The target was UPF0235 protein AZOSEA09540 from Pseudomonadota: MDWLREAADGSLVLSLHVQPGAKKTEFVGPHGEAMKLRLAAPPVDGKANAALTVFLAAFCGVGRSAVSLLSGETSRAKRVRIEGAGSEALARLRALG

The starting antibody Fv, with its heavy chain (HC) and light chain (LC) each numbered sequentially, was: VH: QVQLQESGPGLVKPSETLSLTCTVSGFTSDYAAWHWVRQAPGKGLEWLGVILNNEKTWYNTPFTSRLTISVDTSKNQFSLKLSSVTAADTAVYYCARTGPGGSSHWGQGTLVTVSS VL: EIVLTQSPDFQSVTPKEKVTITCRASQSVETMLHWYQQKPDQSPKLLIKHTKTLQSGIPSRFSGSGSGTDFTLTINSLEAEDAATYYCQQTLYDTVTFGQGTKLEIK

Backbone model:
Amino acid sequence: MDWLREAADGSLVLSLHVQPGAKKTEFVGPHGEAMKLRLAAPPVDGKANAALTVFLAAFCGVGRSAVSLLSGETSRAKRVRIEGAGSEALARLRALG
Amino acid sequence: QVQLQESGPGLVKPSETLSLTCTVSGFTSDYAAWHWVRQAPGKGLEWLGVILNNEKTWYNTPFTSRLTISVDTSKNQFSLKLSSVTAADTAVYYCARTGPGGSSHWGQGTLVTVSS
Amino acid sequence: EIVLTQSPDFQSVTPKEKVTITCRASQSVETMLHWYQQKPDQSPKLLIKHTKTLQSGIPSRFSGSGSGTDFTLTINSLEAEDAATYYCQQTLYDTVTFGQGTKLEIK
């Protein structure tokens, strides 16, 4: 249950296990200490990371510049920071388990 | 444009409770983090704790038994209560906000002296 | 608890020289490491957010670098107005930590 953190600076920090090459982008469910996410993007780091950013920004209702990779640019295990996500976005994320 | 101002008594007796209020102008309903930080004379910055708009709080470990941070959104204020103070709690107390777009706003600070 | 250790504690510097201040974290803070400047009798001012992002209104002679546990604040050509105490801060975890501070004075 530690895949979603509220950081002391007011941002959200997500630990994701990202599986590119899917037909549809969707959260799958908890996977160890991460949240598994299938990603409709080729398994090419730049394209996968860009698609992930777009998806998370839309899911949280924030601009794309509010979503940043903290780590895992070339790894399936990624940590992502989201700034400016409101209470509704937080509730949607927490509902995923 | 967010502005923060600390208010409260400048002198508190040992064993009593230090109570401060931070008044926020330009406050928004957006998700933000509201901090208290202090600085003893001639010393470095010491983070005390934070409260989020959803009232979730984290306190620095040495203060968990003595510190309460709360928010009153109807007054655009958040507050600090630090119980059982000693001379070691003499410091300038700052309130600060971090919020969307990575903004960081600090109050001017208020000196609180703990003395008999 | 995450401890941030700055080096040096104090430095007396000549104007126009390059100044380097380091911050070492006891465990990784990834890139959520920030730098503050505090002049006497003033509130701290955020200089650099997230390791390297220079804040609006901060002169370009300030820069930041690093990741994980080792971070650096650089002042490329020191000016007299840069005499201040500098703090690093981490915000990755559910507690916030400041370094002990680095005081710069003008020779």

All structures and binding effects here were predicted by a model, and experiments might show otherwise.

## Trial 1: HC A33M

HC A33, in CDR-H1, lay against target D9. Replacing it with methionine improved predicted binding, and the variant became the reference, the design on which later substitutions were made and judged. HC M33 rested on target A7 and A8, probably because a long, flexible side chain could cover these small nonpolar residues. HC Y31 also reached target L90 and HC P100 gained a backbone hydrogen bond to target G84, while HC K56 lost its salt bridge to target E6.

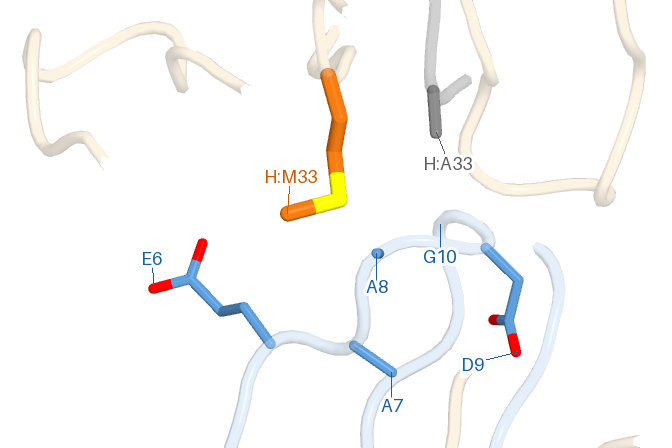
HC A33M, with the old side chain in gray, the new one in orange and target residues E6 to G10 in blue. Dashes in these pictures mark polar contacts in a single prediction; the discussion ignores those that don't recur across predictions.

## Trial 2: HC W58R and LC E30M

HC W58, in CDR-H2, only grazed target E6, and LC E30, in CDR-L1, formed a salt bridge with target R79. The double substitution ranked higher and became the reference. HC R58 hydrogen-bonded to the backbone of target E6, despite the like charge of target R5 nearby, and LC M30 lay against target L70 and R79. Either new interaction might have outweighed the lost salt bridge.

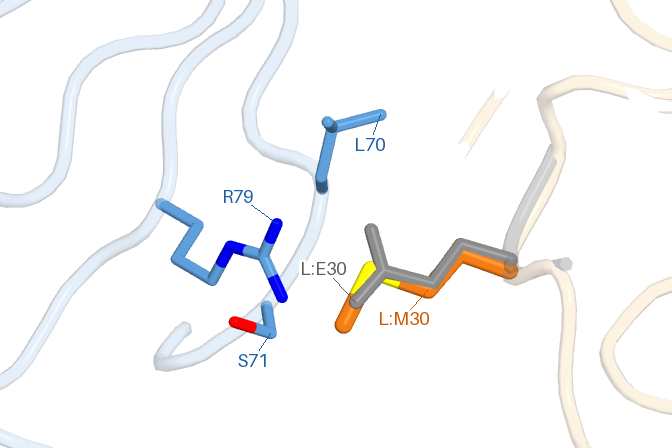
LC E30M beside target L70, S71 and R79.

## Trial 3: HC Y31I/H35F/R58Y

In CDR-H1, HC Y31 contacted target S87 and L90, and HC H35 hydrogen-bonded to the backbone of target A8. HC R58 did the same at target E6. Predicted binding was greatly reduced, and the reference stayed. The variant could not be placed reliably on the target. Phenylalanine cannot supply histidine's hydrogen bond, a plausible cost, but no substitution could be singled out.

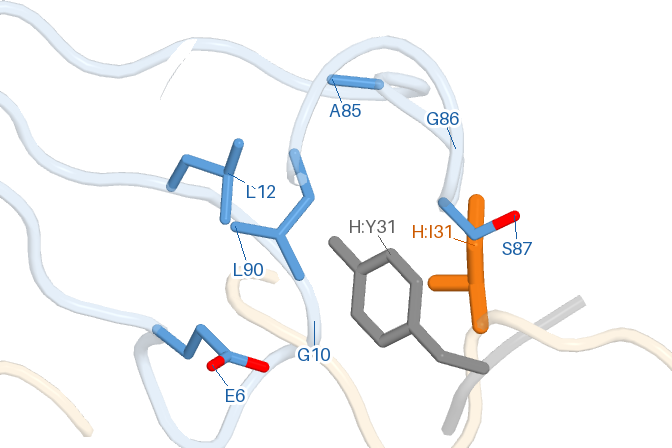
HC Y31I laid onto the reference pose, near target E6, G86, S87 and L90.

## Trial 4: HC D30S/N54D and LC D94S

HC D30, in CDR-H1, hydrogen-bonded to target S87, HC N54 in CDR-H2 brushed target R94, and LC D94 in CDR-L3 formed a salt bridge with target R5. This combination ranked far lower and was dropped. The binder shifted, leaving neither new HC residue in steady contact and LC S94 just reaching target A8. Losing the polar anchors of the original aspartates may have allowed the movement.

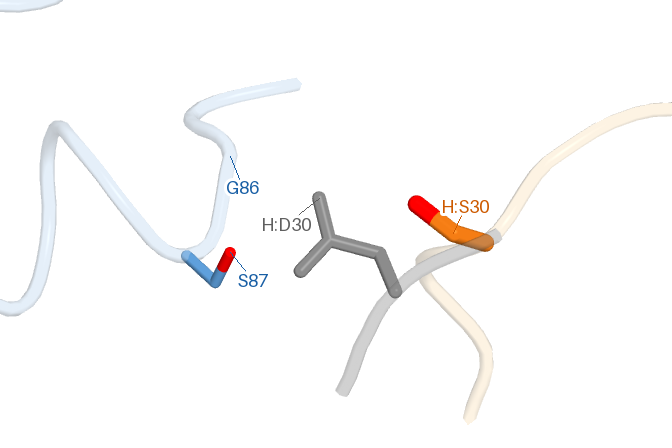
HC D30S beside target G86 and S87.

## Trial 5: HC G101E and LC M30D/L92G

HC G101, in CDR-H3, made marginal contact with target G84, as did LC L92, in CDR-L3, with target R5 and R79. LC M30 rested on target L70 and R79. Together the substitutions improved predicted binding, and all three entered the reference.

LC D30 restored the salt bridge to target R79 while keeping contact with L70. The backbone of LC G92 hydrogen-bonded to target R5, perhaps because removing the leucine made room. HC E101 only skimmed target E83 and G84. The contacts suggested that the LC changes mattered more, though none was tested alone.

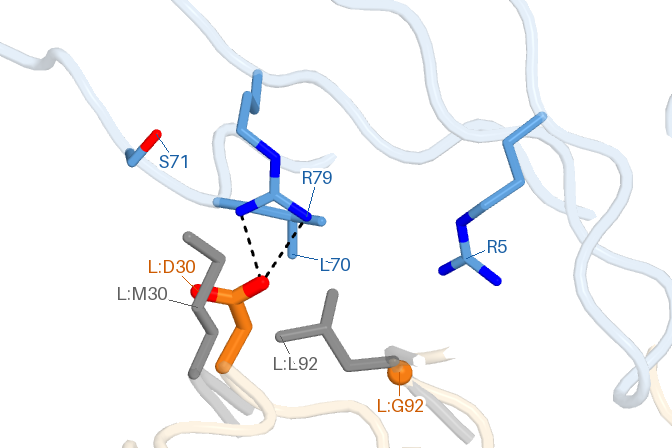
LC M30D/L92G with target R5, L70, S71 and R79.

## Trial 6: LC H34K/T91K

LC H34 in CDR-L1 and LC T91 in CDR-L3 both touched target D9. The threonine also hydrogen-bonded to it and contacted target R5 and A8. With two lysines the design ranked far lower and was discarded. No dependable binding arrangement emerged. Although lysine complements aspartate in charge, the space around target D9 was probably too tight for two long, charged side chains.

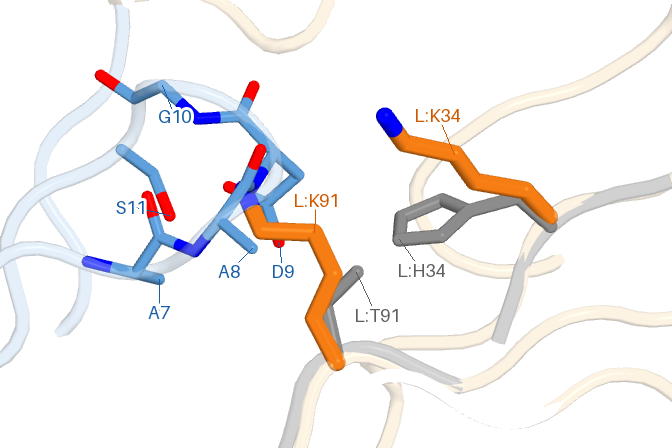
LC H34K/T91K laid onto the reference pose, with target A7 to S11.

## Trial 7: HC R58N

HC R58 hydrogen-bonded to the backbone of target E6 while sitting near target R5. Asparagine reduced predicted binding, so arginine was kept. HC N58 made no lasting contact, and LC H50 moved its hydrogen bond from target R81 to E83. This single substitution suggested that reaching the target backbone was worth more than relieving the charge repulsion.

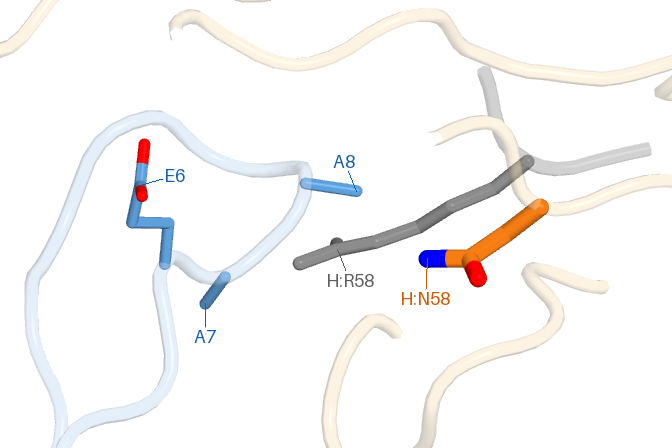
HC R58N near target E6, A7 and A8.

## Trial 8: HC D30S/R58L/T98A

HC D30 hydrogen-bonded to target S87 and HC R58 to the backbone of target E6, while HC T98, in CDR-H3, lay against target D9. The variant ranked far below the reference and was set aside. In a shifted pose, HC L58 touched target A8, HC S30 and A98 had no steady partners, and HC Y31 lost target E6, S87 and L90. Removing several anchors together probably let the binder slide.

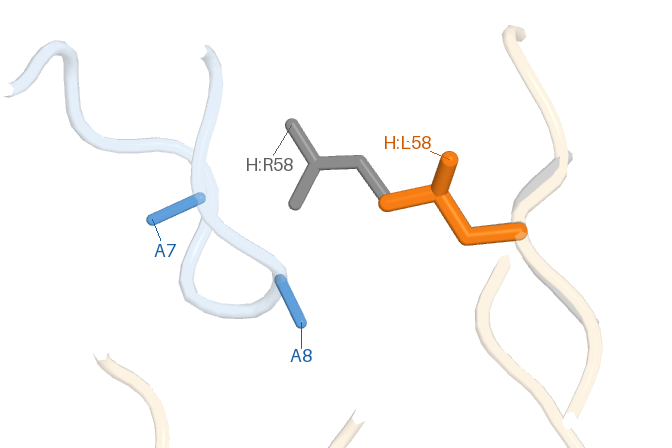
HC R58L near target A7 and A8, with the old binder laid onto the new pose.

## Trial 9: HC M33L and LC T91N

HC M33 covered target E6, A7 and A8, and LC T91 touched target A8 and hydrogen-bonded to R5 and D9. Predicted binding was sharply reduced, and neither substitution was kept. The modelled complex was too uncertain for contacts to explain the result. Both changes preserved general chemical character, so side-chain shape may have mattered at one or both sites.

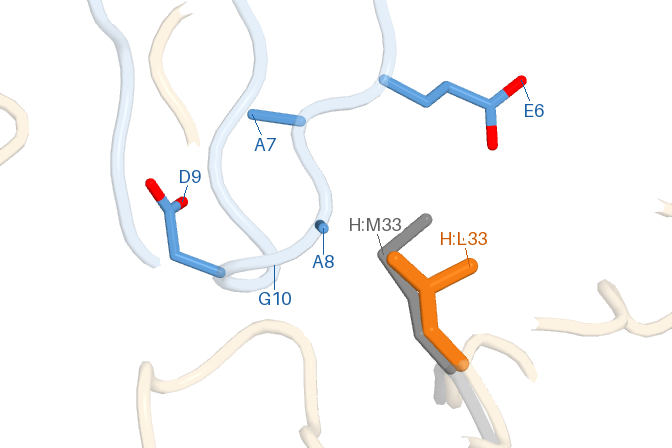
HC M33L laid onto the reference pose, with target E6 to G10.

## Trial 10: HC R58H

Histidine replaced the HC arginine that hydrogen-bonded to the backbone of target E6. The design ranked far lower, leaving the reference in place. HC H58 made only glancing contact with target E6, A7 and A8. The binder shifted, and HC Y31 lost target E6, S87 and L90. A regained salt bridge from HC K56 to target E6 did not compensate. Like asparagine, histidine apparently lacked the reach or geometry for the backbone bond.

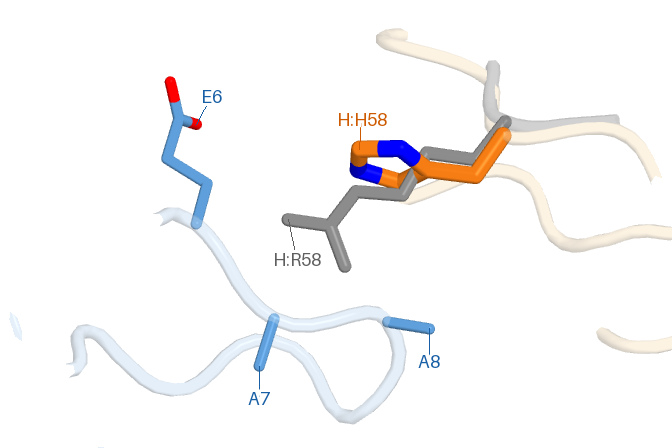
HC R58H near target E6, A7 and A8, with the old binder laid onto the new pose.

## Trial 11: HC M33H

HC M33 lay along target E6, A7 and A8. With histidine there, predicted binding was reduced, and methionine stayed. HC H33 contacted target D9 and G10 instead, and HC Y31 lost its hydrogen bond to target E6. Like the starting alanine, histidine missed target A7 and A8, supporting the idea that covering them was methionine's advantage.

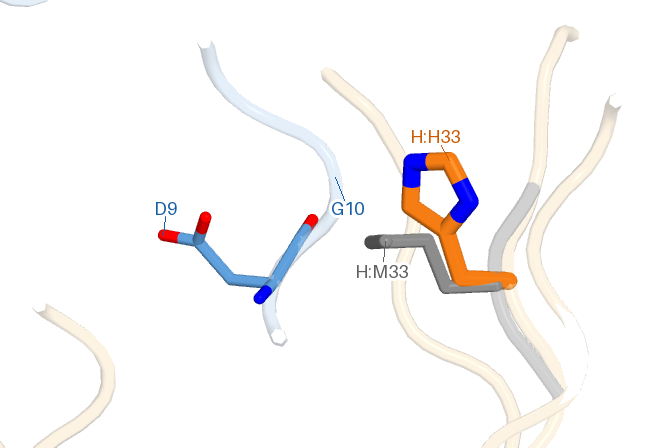
HC M33H near target D9 and G10, with the old binder laid onto the new pose.

## Trial 12: HC R58W and LC M32R

HC R58 bonded to the backbone of target E6, and LC M32, in CDR-L1, sat against target V13 and R81. This pair ranked far lower and was not carried forward. No trustworthy pose was obtained. Tryptophan had been accommodated at HC 58 in the starting design, which cast suspicion on placing arginine beside a valine and another arginine, but the effects were not separated.

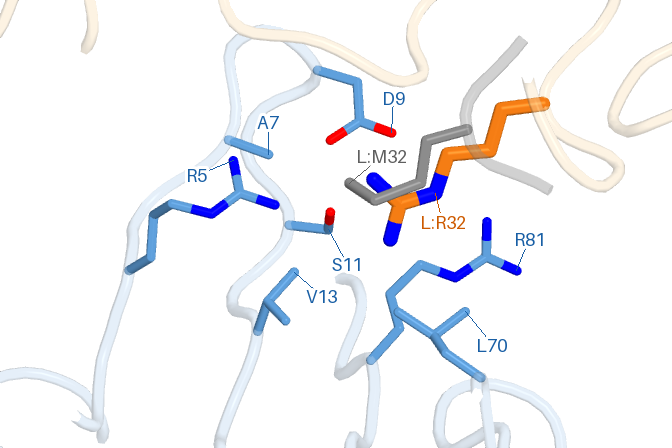
LC M32R among target residues including R5, V13, L70 and R81.

## Trial 13: HC D30F/E101D

HC D30 hydrogen-bonded to target S87, whereas HC E101 lightly touched target E83 and G84. The substitutions greatly reduced predicted binding and were dropped. HC F30 found no stable contact, HC D101 behaved much like the glutamate, and HC Y31 lost its hydrogen bond to target E6. The change at HC 30 therefore seemed the likelier cause.

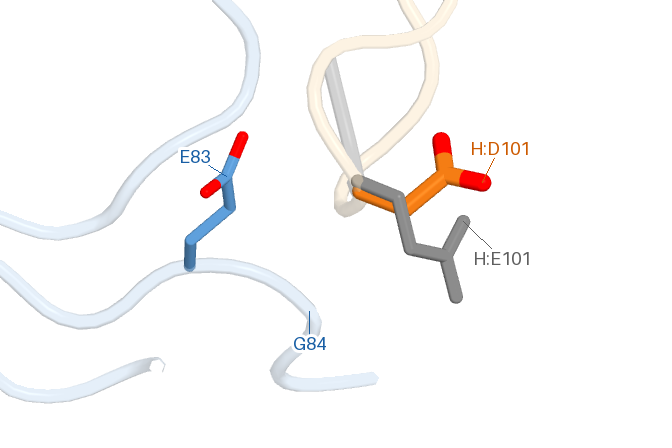
HC E101D beside target E83 and G84.

## Trial 14: HC D30M/E101V and LC D30L

HC D30 bonded to target S87, HC E101 skimmed target E83 and G84, and LC D30 touched target L70 and paired with R79. Making all three nonpolar ranked far lower, and the reference held. The binder's placement was uncertain. These side chains could supply neither the hydrogen bond nor the salt bridge, which may explain the loss.

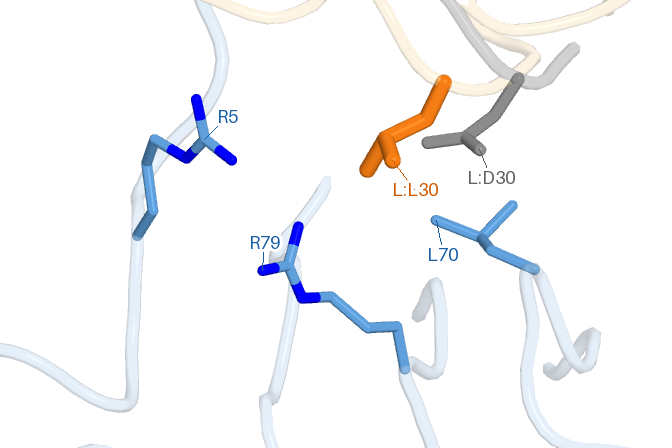
LC D30L with target R5, L70 and R79.

## Trial 15: LC H34Y

LC H34 rested against target D9. Tyrosine greatly reduced predicted binding and was not adopted. LC Y34 kept the contact and added a hydrogen bond to target D9, but LC T91 lost its own bond to that residue, and HC H35 lost its packing against target A8. The larger ring probably disturbed its neighbours at a cost the new bond could not repay.

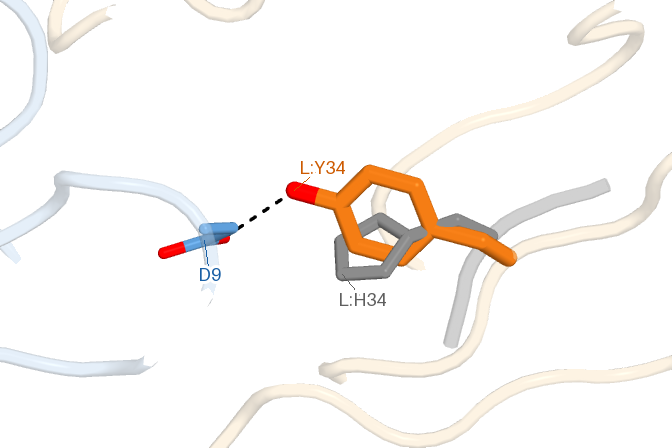
LC H34Y beside target D9.

## The resulting design

The best design came from trial 5 and ranked far higher than the start, with a confidently predicted interface. It carried HC A33M/W58R/G101E and LC E30D/L92G: VH: QVQLQESGPGLVKPSETLSLTCTVSGFTSDYAMWHWVRQAPGKGLEWLGVILNNEKTRYNTPFTSRLTISVDTSKNQFSLKLSSVTAADTAVYYCARTGPEGSSHWGQGTLVTVSS VL: EIVLTQSPDFQSVTPKEKVTITCRASQSVDTMLHWYQQKPDQSPKLLIKHTKTLQSGIPSRFSGSGSGTDFTLTINSLEAEDAATYYCQQTGYDTVTFGQGTKLEIK

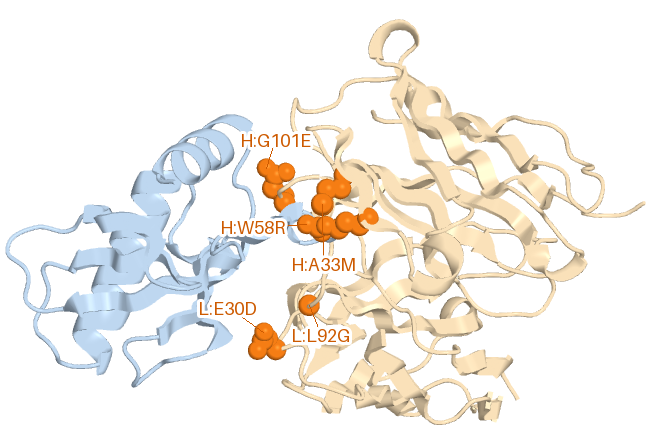
The whole final complex, with the target in pale blue, the binder in pale orange and side chains that differ from the start as orange spheres.

## What the predictions favored

The predictions favored a close fit along target R5 to D9. Single substitutions supported flexible, nonpolar methionine at HC 33 over target A7 and A8, arginine at HC 58 reaching the backbone of target E6, and histidine over tyrosine at LC 34. HC H35, LC T91 and the LC G92 backbone added hydrogen bonds along this stretch.

Evidence for the flanks came from combined substitutions and was less certain. It favored aspartate at HC 30 for target S87, tyrosine at HC 31 for target E6 and L90, aspartate at LC 30 for target R79, and methionine at LC 32 against target V13 and R81. HC P100 and LC T31, K49 and H50 engaged the target's R81 to G84 stretch but were never varied.

The predictions disfavored bulky or positively charged replacements around target D9, shorter side chains at HC 58, and every combination that removed HC D30. A new hydrogen bond or salt bridge did not rescue variants that unsettled the surrounding fit.